# Mutating an antibody against the BamA POTRA domain

The target is a POTRA domain of outer membrane protein assembly factor BamA from Haemophilus influenzae.

Target sequence: FVAKDIRVDGVQGDLEQQIRASLPVRAGQRVTDNDVANIVRSLFVSGRFDDVKAHQEGDVLVVSVVAK

Starting antibody Fv, numbered sequentially along each chain: VH: QVQLVQSGAEVKKPGSSVKVSCKASGGTSTSYGIHWVRQAPGQGLEWIGRIFPLLGIINYNQKFKGRATITADKSTSTAYMELSSLRSEDTAVYYCARQDLSSGIPFDYWGQGTLVTVSS VL: QIQLTQSPSSLSASVGDRVTITCSASSSVNVVYWYQQKPGKAPKAWIYYTDELESGVPSRFSGSGSGTDYTLTISSLQPEDFATYYCQQESFDYFTFGGGTKVEIK

Co-folded model of the target and the binder:
């Protein structure tokens, strides 16, 4: 799908911004199921989060993390 | 105004290692993704890898996996790239570059480059 | 890994000429980025998101493309435009550059 916006939940500040910067997709770009799987895998193996999820809400990509 | 200042030129023997530093003098390099890119004389740009210091993610070009080590020191706002088992083909200018935080804009600031010469 | 092939590898053109540089990806990408590099200097970000000019880039530059085929165009070449231009793609966990296109002024 084409993500008109990207939302990051569960953190704020510079860590949120690094999560945004680490994503291979930007607002207005196509997001594939492989992109979603890769985002979740990368953030989880970073060791910074107890939980990582990513899903589509309408035309928004939502990346949700639970900090350790 | 952000500047990325790299360590000075080095001459190395084959088989040795080099560690290049990259310090943000006008901001916090550890708040950004920091990339390492090299350019052999007369050749194109080659991506080595990147680090997101706060997130703790490091990615390498597979060509350099096992030889390149990228680190960052938040207290000094300095990123490092170490390349081991040097060969003459590793002679290049090594750049650090900052990845923009907001939207994934490409490398918006580059260091001045560090010439590494590998010769016997 | 996705590879980028730039064409031509070099060209010579006169002031005022229209110059087109191509960047072909081995598989589909969302966008490409372009850099200008002058001899002895670090590259400069030039075009992002395929067609958005960086601040200070002259309007004679434009970018276009989608999928696997992308272009950088200079509508009226100026003496200060001689440089090497690189395209770049972003994948999930790696980046690749094209081989570069050297633009020389006759």
């Amino acid at each position: 799908f084409v993500a008109k916006d990207i939302r990051v939940d569960g953190v704020q500040g510079d860590l949120e911004q690094q999560i945004r910067a680490s994503l291979p997709v930007r607002a207005g770009q196509r997001v594939t199921d492989n992109d979603v799987a890769n985002i979740v895998r990368s953030l989880f193996v970073s060791g910074r989060f107890d939980d990582v999820k990513a899903h589509q809400e309408g035309d928004v990509l939502v990346v949700s993390v639970v900090a350790k | 105004q952000v500047q990325l200042v790299q360590s000075g030129a080095e001459v190395k023997k084959p088989g040795s290692s080099v560690k290049v530093s990259c310090k943000a003098s006008g901001g916090t390099s550890t708040s950004y993704g920091i990339h390492w890119v090299r350019q052999a004389p007369g050749q194109g740009l080659e991506w080595i890898g990147r680090i997101f210091p706060l997130l703790g993610i490091i990615n390498y070009n597979q060509k350099f996996k096992g030889r390149a080590t990228i680190t960052a020191d938040k207290s000094t706002s300095t990123a490092y790239m170490e390349l081991s088992s040097l060969r003459s083909e590793d002679t290049a200018v090594y750049y650090c570059a900052r990845q923009d935080l907001s939207s994934g804009i490409p490398f918006d600031y580059w260091g001045q480059g560090t010439l590494v010469t590998v010769s016997s | 890994q996705i590879q980028l092939t730039q064409s031509p590898s070099s060209l010579s053109a006169s002031v005022g000429d229209r110059v087109t540089i191509t960047c072909s990806a081995s598989s589909s990408v969302n966008v490409v980025y372009w850099y200008q590099q002058k001899p002895g200097k670090a590259p400069k970000a030039w075009i992002y998101y395929t067609d958005e000019l960086e601040s200070g880039v002259p309007s004679r530059f434009s970018g276009s493309g989608s999928g696997t085929d992308y272009t950088l165009t200079i509508s009226s070449l100026q003496p200060e435009d001689f440089a090497t231009y690189y395209c770049q793609q972003e994948s999930f966990d790696y980046f690749t550059f094209g081989g570069g296109t050297k633009v020389e002024i006759k």

All structures and binding effects here come from computation, not measurement.

## Heavy F52I+F107M + light V31L

Q: Do these mutations leave binding intact?

A: No, predicted binding is far worse. Heavy F52 originally rests against target Q18, A21 and S22, light V31 grazes target Q29, and heavy F107 has no lasting contact. The mutant cannot be placed reliably, so contacts cannot identify a culprit. The starting design remains the running best.

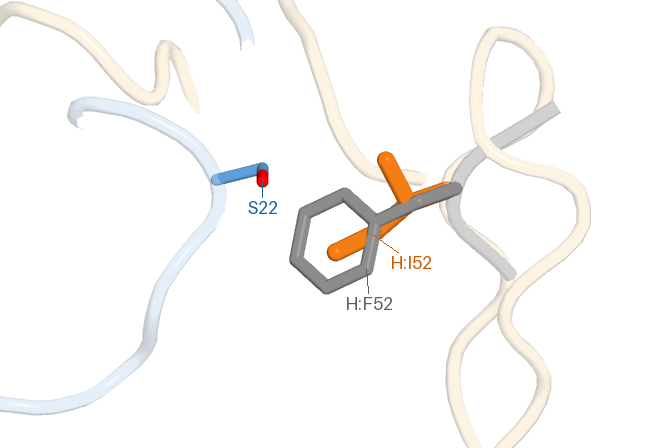
Heavy F52I near target S22, with the old binder overlaid on the new pose: old side chain gray, new orange, target blue. The close-ups each come from a single predicted structure, whose polar contacts are dashed; the text goes by what most predictions agree on, which may be fewer bonds.

## Heavy L55W+L101W + light F92L

Q: True or false: this mutant no longer binds as well as the running best.

A: True, it is predicted to bind far less well and is dropped. Heavy L55 normally nestles among target L15, Q18, I19, L43 and F49. Heavy L101 meets target Q17, and light F92 covers target P24, N38, I39 and S42. No dependable pose emerges. Tryptophan may be too bulky, but no mutation is tested alone.

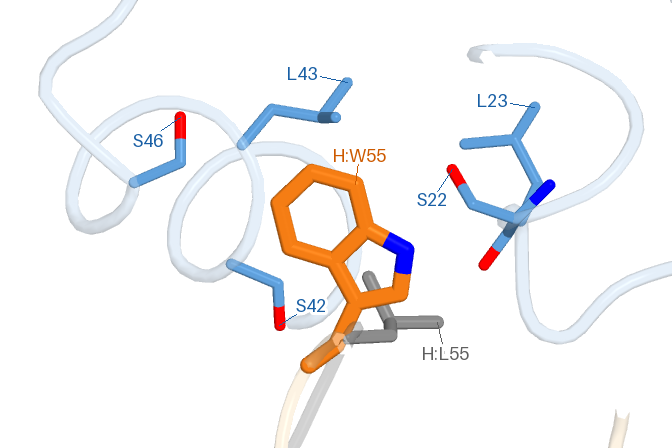
Heavy L55W, overlaid in the new pose, with target S22, L23, S42, L43 and S46.

## Heavy Q99G+S103T+G104E + light V31N

Q: I need a binder at least as good as the running best. Does this mutant clear that bar?

A: Yes, it roughly matches it in the prediction, without replacing it. Heavy positions 99 and 103 lose hydrogen bonds to target A21 and R26, respectively. Light Y49 gains one to target R26, which may compensate.

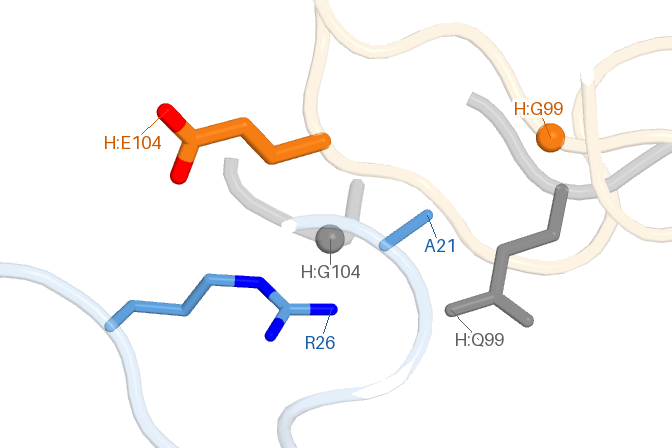
Heavy Q99G+G104E with target A21 and R26.

## Heavy L54N+G104E + light F92W

Q: Does binding survive these mutations?

A: Yes, predicted binding is essentially untouched, though the pose changes. Heavy position 54 lets go of target D14, Q18 and R48. Light W92 lands on target L15, I19, L43 and F49, previously held by heavy L55, suggesting that this patch attracts nonpolar side chains. The starting design stays.

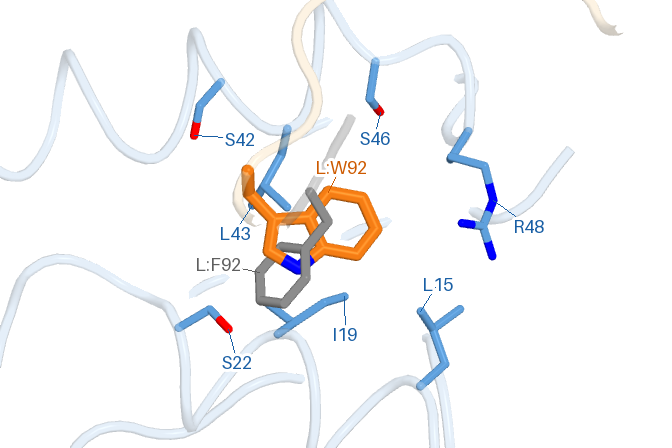
Light F92W, overlaid in the new pose, with target residues including L15, I19 and L43.

## Heavy T30Y+L54K+Q99V

Q: True or false: with these mutations, the antibody falls behind the running best.

A: True, its predicted binding is far weaker, and it is discarded. Beforehand, heavy T30 and L54 make backbone hydrogen bonds to target Q18, and heavy Q99 bonds to the backbone of target A21. The mutant's placement is too uncertain to explain the loss.

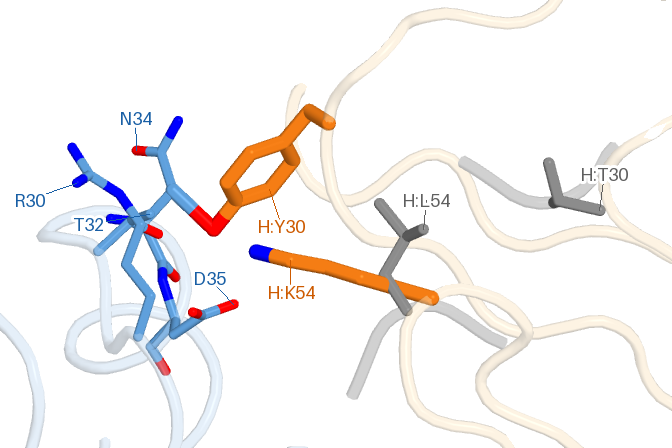
Heavy T30Y+L54K, overlaid in the new pose, with target R30, T32, N34 and D35.

## Heavy F52L + light N30Y+F92S+D93N

Q: Does this mutant measure up to the running best?

A: Yes, it is predicted to surpass it, and becomes the running best. Light S92 trades aromatic packing for a hydrogen bond to the backbone of target P24. Light N93 bonds to the backbone of target S22 and L23, where aspartate had no stable contact. Small polar groups seem to suit this exposed backbone, though credit is shared.

Heavy L52 keeps target A21 and S22 but loses Q18. Light position 30 leaves target Q29 and just brushes R26.

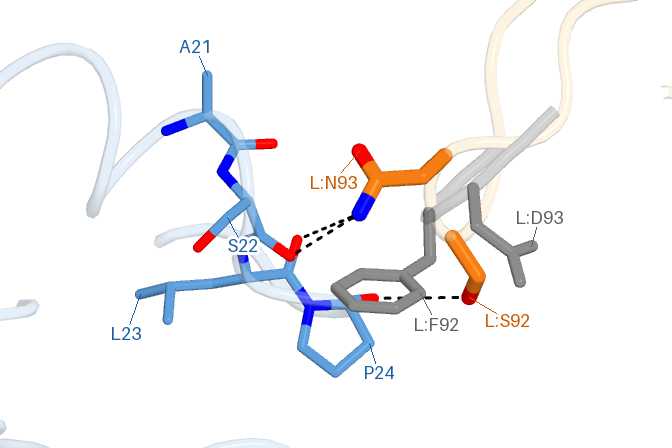
Light F92S+D93N, overlaid in the new pose, with target A21 through P24.

## Heavy L52F+P53S+I57T

Q: Is binding preserved in this mutant?

A: No, predicted binding drops sharply, so it is set aside. Heavy F52 regains target Q18, and heavy S53 hydrogen-bonds to it, while heavy T57 only skims target S46, where isoleucine packed. These contacts hardly explain so large a loss. Removing proline may loosen the loop.

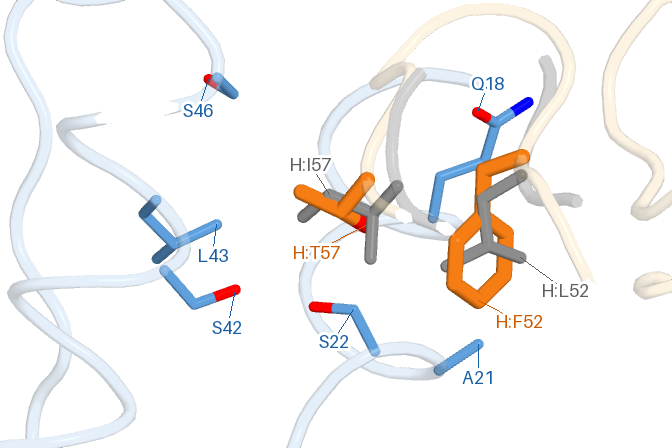
Heavy L52F+I57T with target residues including Q18, A21, S22 and S46.

## Heavy T30S+I58T + light E52K+N93D

Q: True or false: this combination binds less well than the running best.

A: True, by a wide predicted margin, and it is not kept. Light D93 loses asparagine's hydrogen bonds to the backbone of target S22 and L23, plausibly because aspartate cannot donate to carbonyls. Heavy S30 gains a hydrogen bond to target D14. Heavy position 58 and light position 52 stay off the interface, though indirect effects are possible.

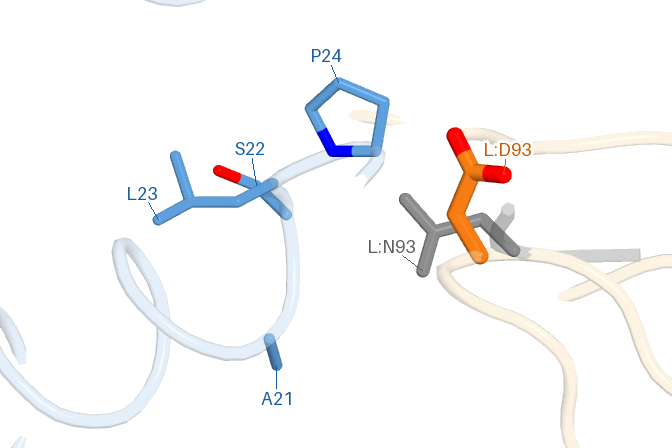
Light N93D with target A21 through P24.

## Heavy T30S+S102K + light V32I

Q: Is this mutant at least as good as the running best?

A: Yes, it is predicted to bind better, and takes over. Heavy K102 lies against target Q17, which serine scarcely reached, so its longer side chain may help. Heavy position 30 still only grazes target D14, and light position 32 has no stable contact either way.

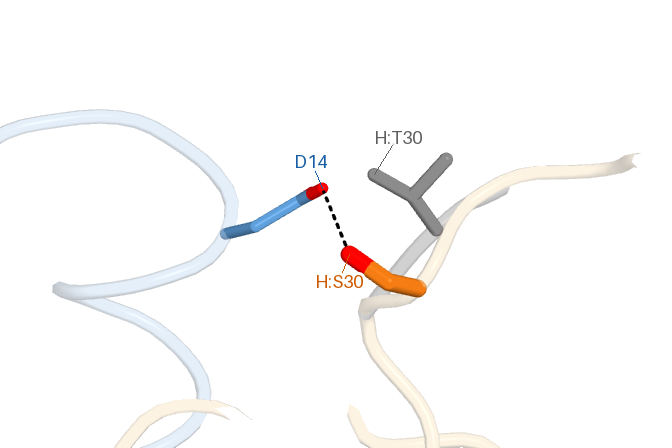
Heavy T30S with target D14.

## Heavy S31G+L55V+L101D + light Y30S

Q: Do these mutations leave binding intact?

A: Not quite: predicted binding slips slightly, so the running best stands. Heavy V55 keeps target I19 and F49 but loses L15. Heavy D101 gains a hydrogen bond to target Q18 while losing A21. Heavy G31 and light S30 withdraw from target D14 and Q29, respectively. Reduced packing may account for the dip.

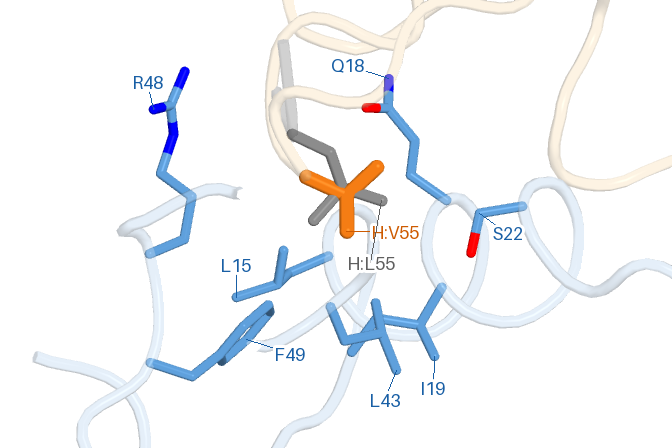
Heavy L55V with target residues including L15, I19, L43 and F49.

## Heavy S30I + light Y30S+E90D+N93D

Q: True or false: this mutant no longer matches the running best.

A: True, it binds less well in the model and is dropped. Light D93 touches target P24 but forfeits hydrogen bonds to target S22, L23 and R26, and light S30 loosens from target Q29. These losses probably outweigh the new backbone bond from heavy I30 to target Q18. Light D90 preserves the salt bridge with target R26.

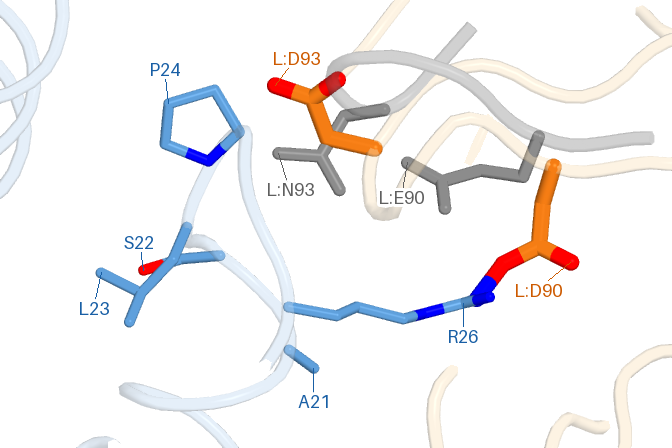
Light E90D+N93D with target A21 through P24 and R26.

## Heavy Q99G+D100G+G104E

Q: If the running best sets the bar, does this mutant reach it?

A: Yes, the two are predicted to be about level, and the running best stays. None of the replaced residues holds the target steadily, and heavy E104 merely brushes target A21. Elsewhere, heavy S31 gains hydrogen bonds while heavy I57 and L101 lose packing, perhaps an even trade.

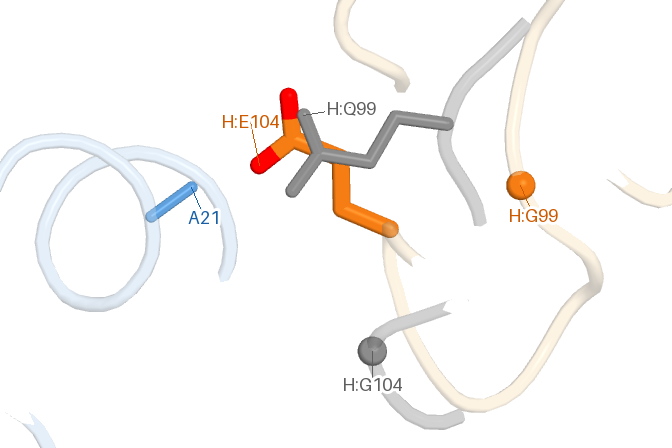
Heavy Q99G+G104E with target A21.

## Heavy S31N+L52H+L101M

Q: Does binding withstand these mutations?

A: No, it is predicted to suffer badly, and they are discarded. Beforehand, heavy S31 meets target D14, heavy L52 meets target A21 and S22, and heavy L101 spans target Q17, Q18 and A21. Polar histidine may fit this helix face poorly, but without a trustworthy pose that remains a guess.

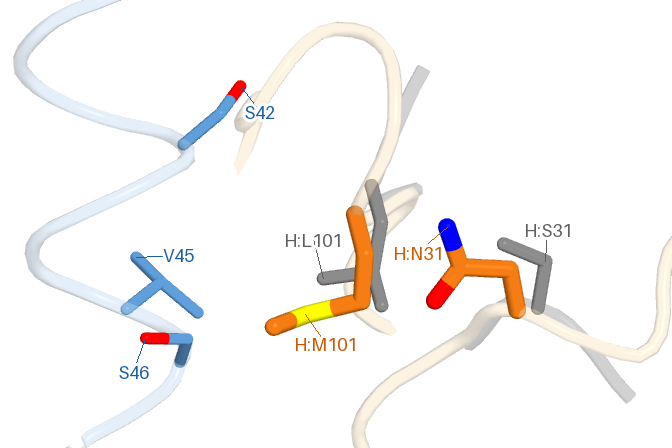
Heavy S31N+L101M, overlaid in the new pose, with target S42, V45 and S46.

## Heavy S31K+L101Y + light Y30N

Q: True or false: these mutations weaken binding relative to the running best.

A: True, computed binding is weaker, so they are left behind. Heavy Y101 keeps target Q18 and A21 but loses Q17, and heavy L55 loses its backbone bond to target Q18. Heavy K31 and light N30 retain target D14 and Q29, respectively. Tyrosine may follow the helix less well than leucine.

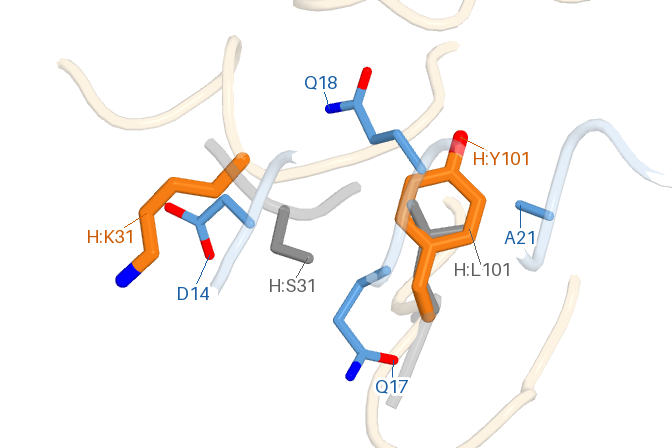
Heavy S31K+L101Y with target D14, Q17, Q18 and A21.

## Heavy Y32S+D100G+G104E

Q: I want to at least match the running best. Does this mutant qualify?

A: Yes, it edges ahead in predicted binding and becomes the running best. Heavy position 32 only skims target Q18 before and after, and the other mutated sites make no lasting contact, so the benefit is probably indirect. Heavy S31 and L52 gain contact with target Q18, and heavy L55 reaches target L43, although other contacts with target Q18 and S46 disappear.

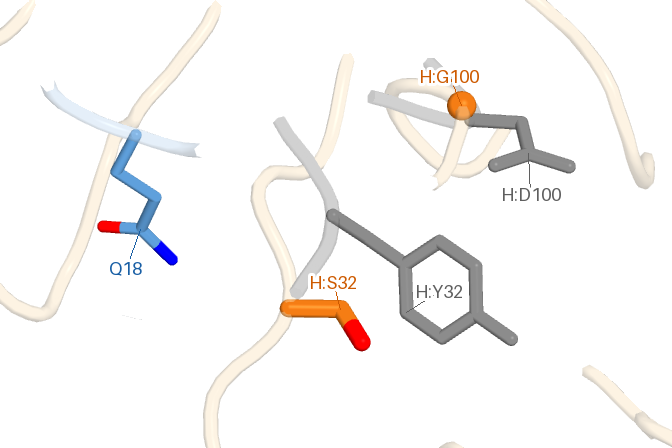
Heavy Y32S+D100G with target Q18.

## Heavy T30S+Y32S+F52L+D100G+S102K+G104E + light N30Y+V32I+F92S+D93N

These accumulated mutations make the overall best design, predicted to bind far better than the start through a confidently modelled interface.

Final sequence: VH: QVQLVQSGAEVKKPGSSVKVSCKASGGTSSSSGIHWVRQAPGQGLEWIGRILPLLGIINYNQKFKGRATITADKSTSTAYMELSSLRSEDTAVYYCARQGLKSEIPFDYWGQGTLVTVSS VL: QIQLTQSPSSLSASVGDRVTITCSASSSVYVIYWYQQKPGKAPKAWIYYTDELESGVPSRFSGSGSGTDYTLTISSLQPEDFATYYCQQESSNYFTFGGGTKVEIK

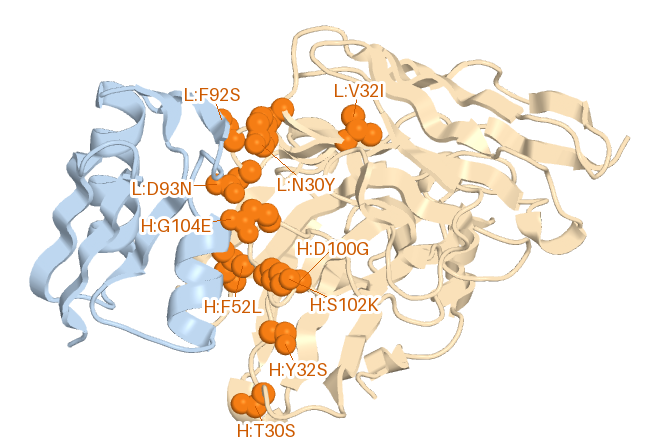
The final complex, with the target pale blue, the binder pale orange and side chains that differ from the start as orange spheres.

## What this target wants

The predictions favor medium-sized nonpolar side chains against the target's helices. Heavy L55 fills the patch of target L15, I19, L43 and F49. Heavy L52, L54 and L101 cover the face from target D14 to S22, while heavy S29 and S31 add hydrogen bonds to target D14 and Q18.

Along the adjoining loop, they favor polar partners. Light N93 hydrogen-bonds to the backbone of target S22 and to R26, and an acid at light position 90 pairs with that same arginine. The ring of light Y30 rests on target G28 and Q29.

They disfavor returning to aspartate at light position 93, or replacing heavy L52, P53, L55, L101 or light Y30. Each of those changes comes bundled with others, so the repeated losses at light positions 30 and 93 and heavy position 101 are useful warnings rather than isolated effects.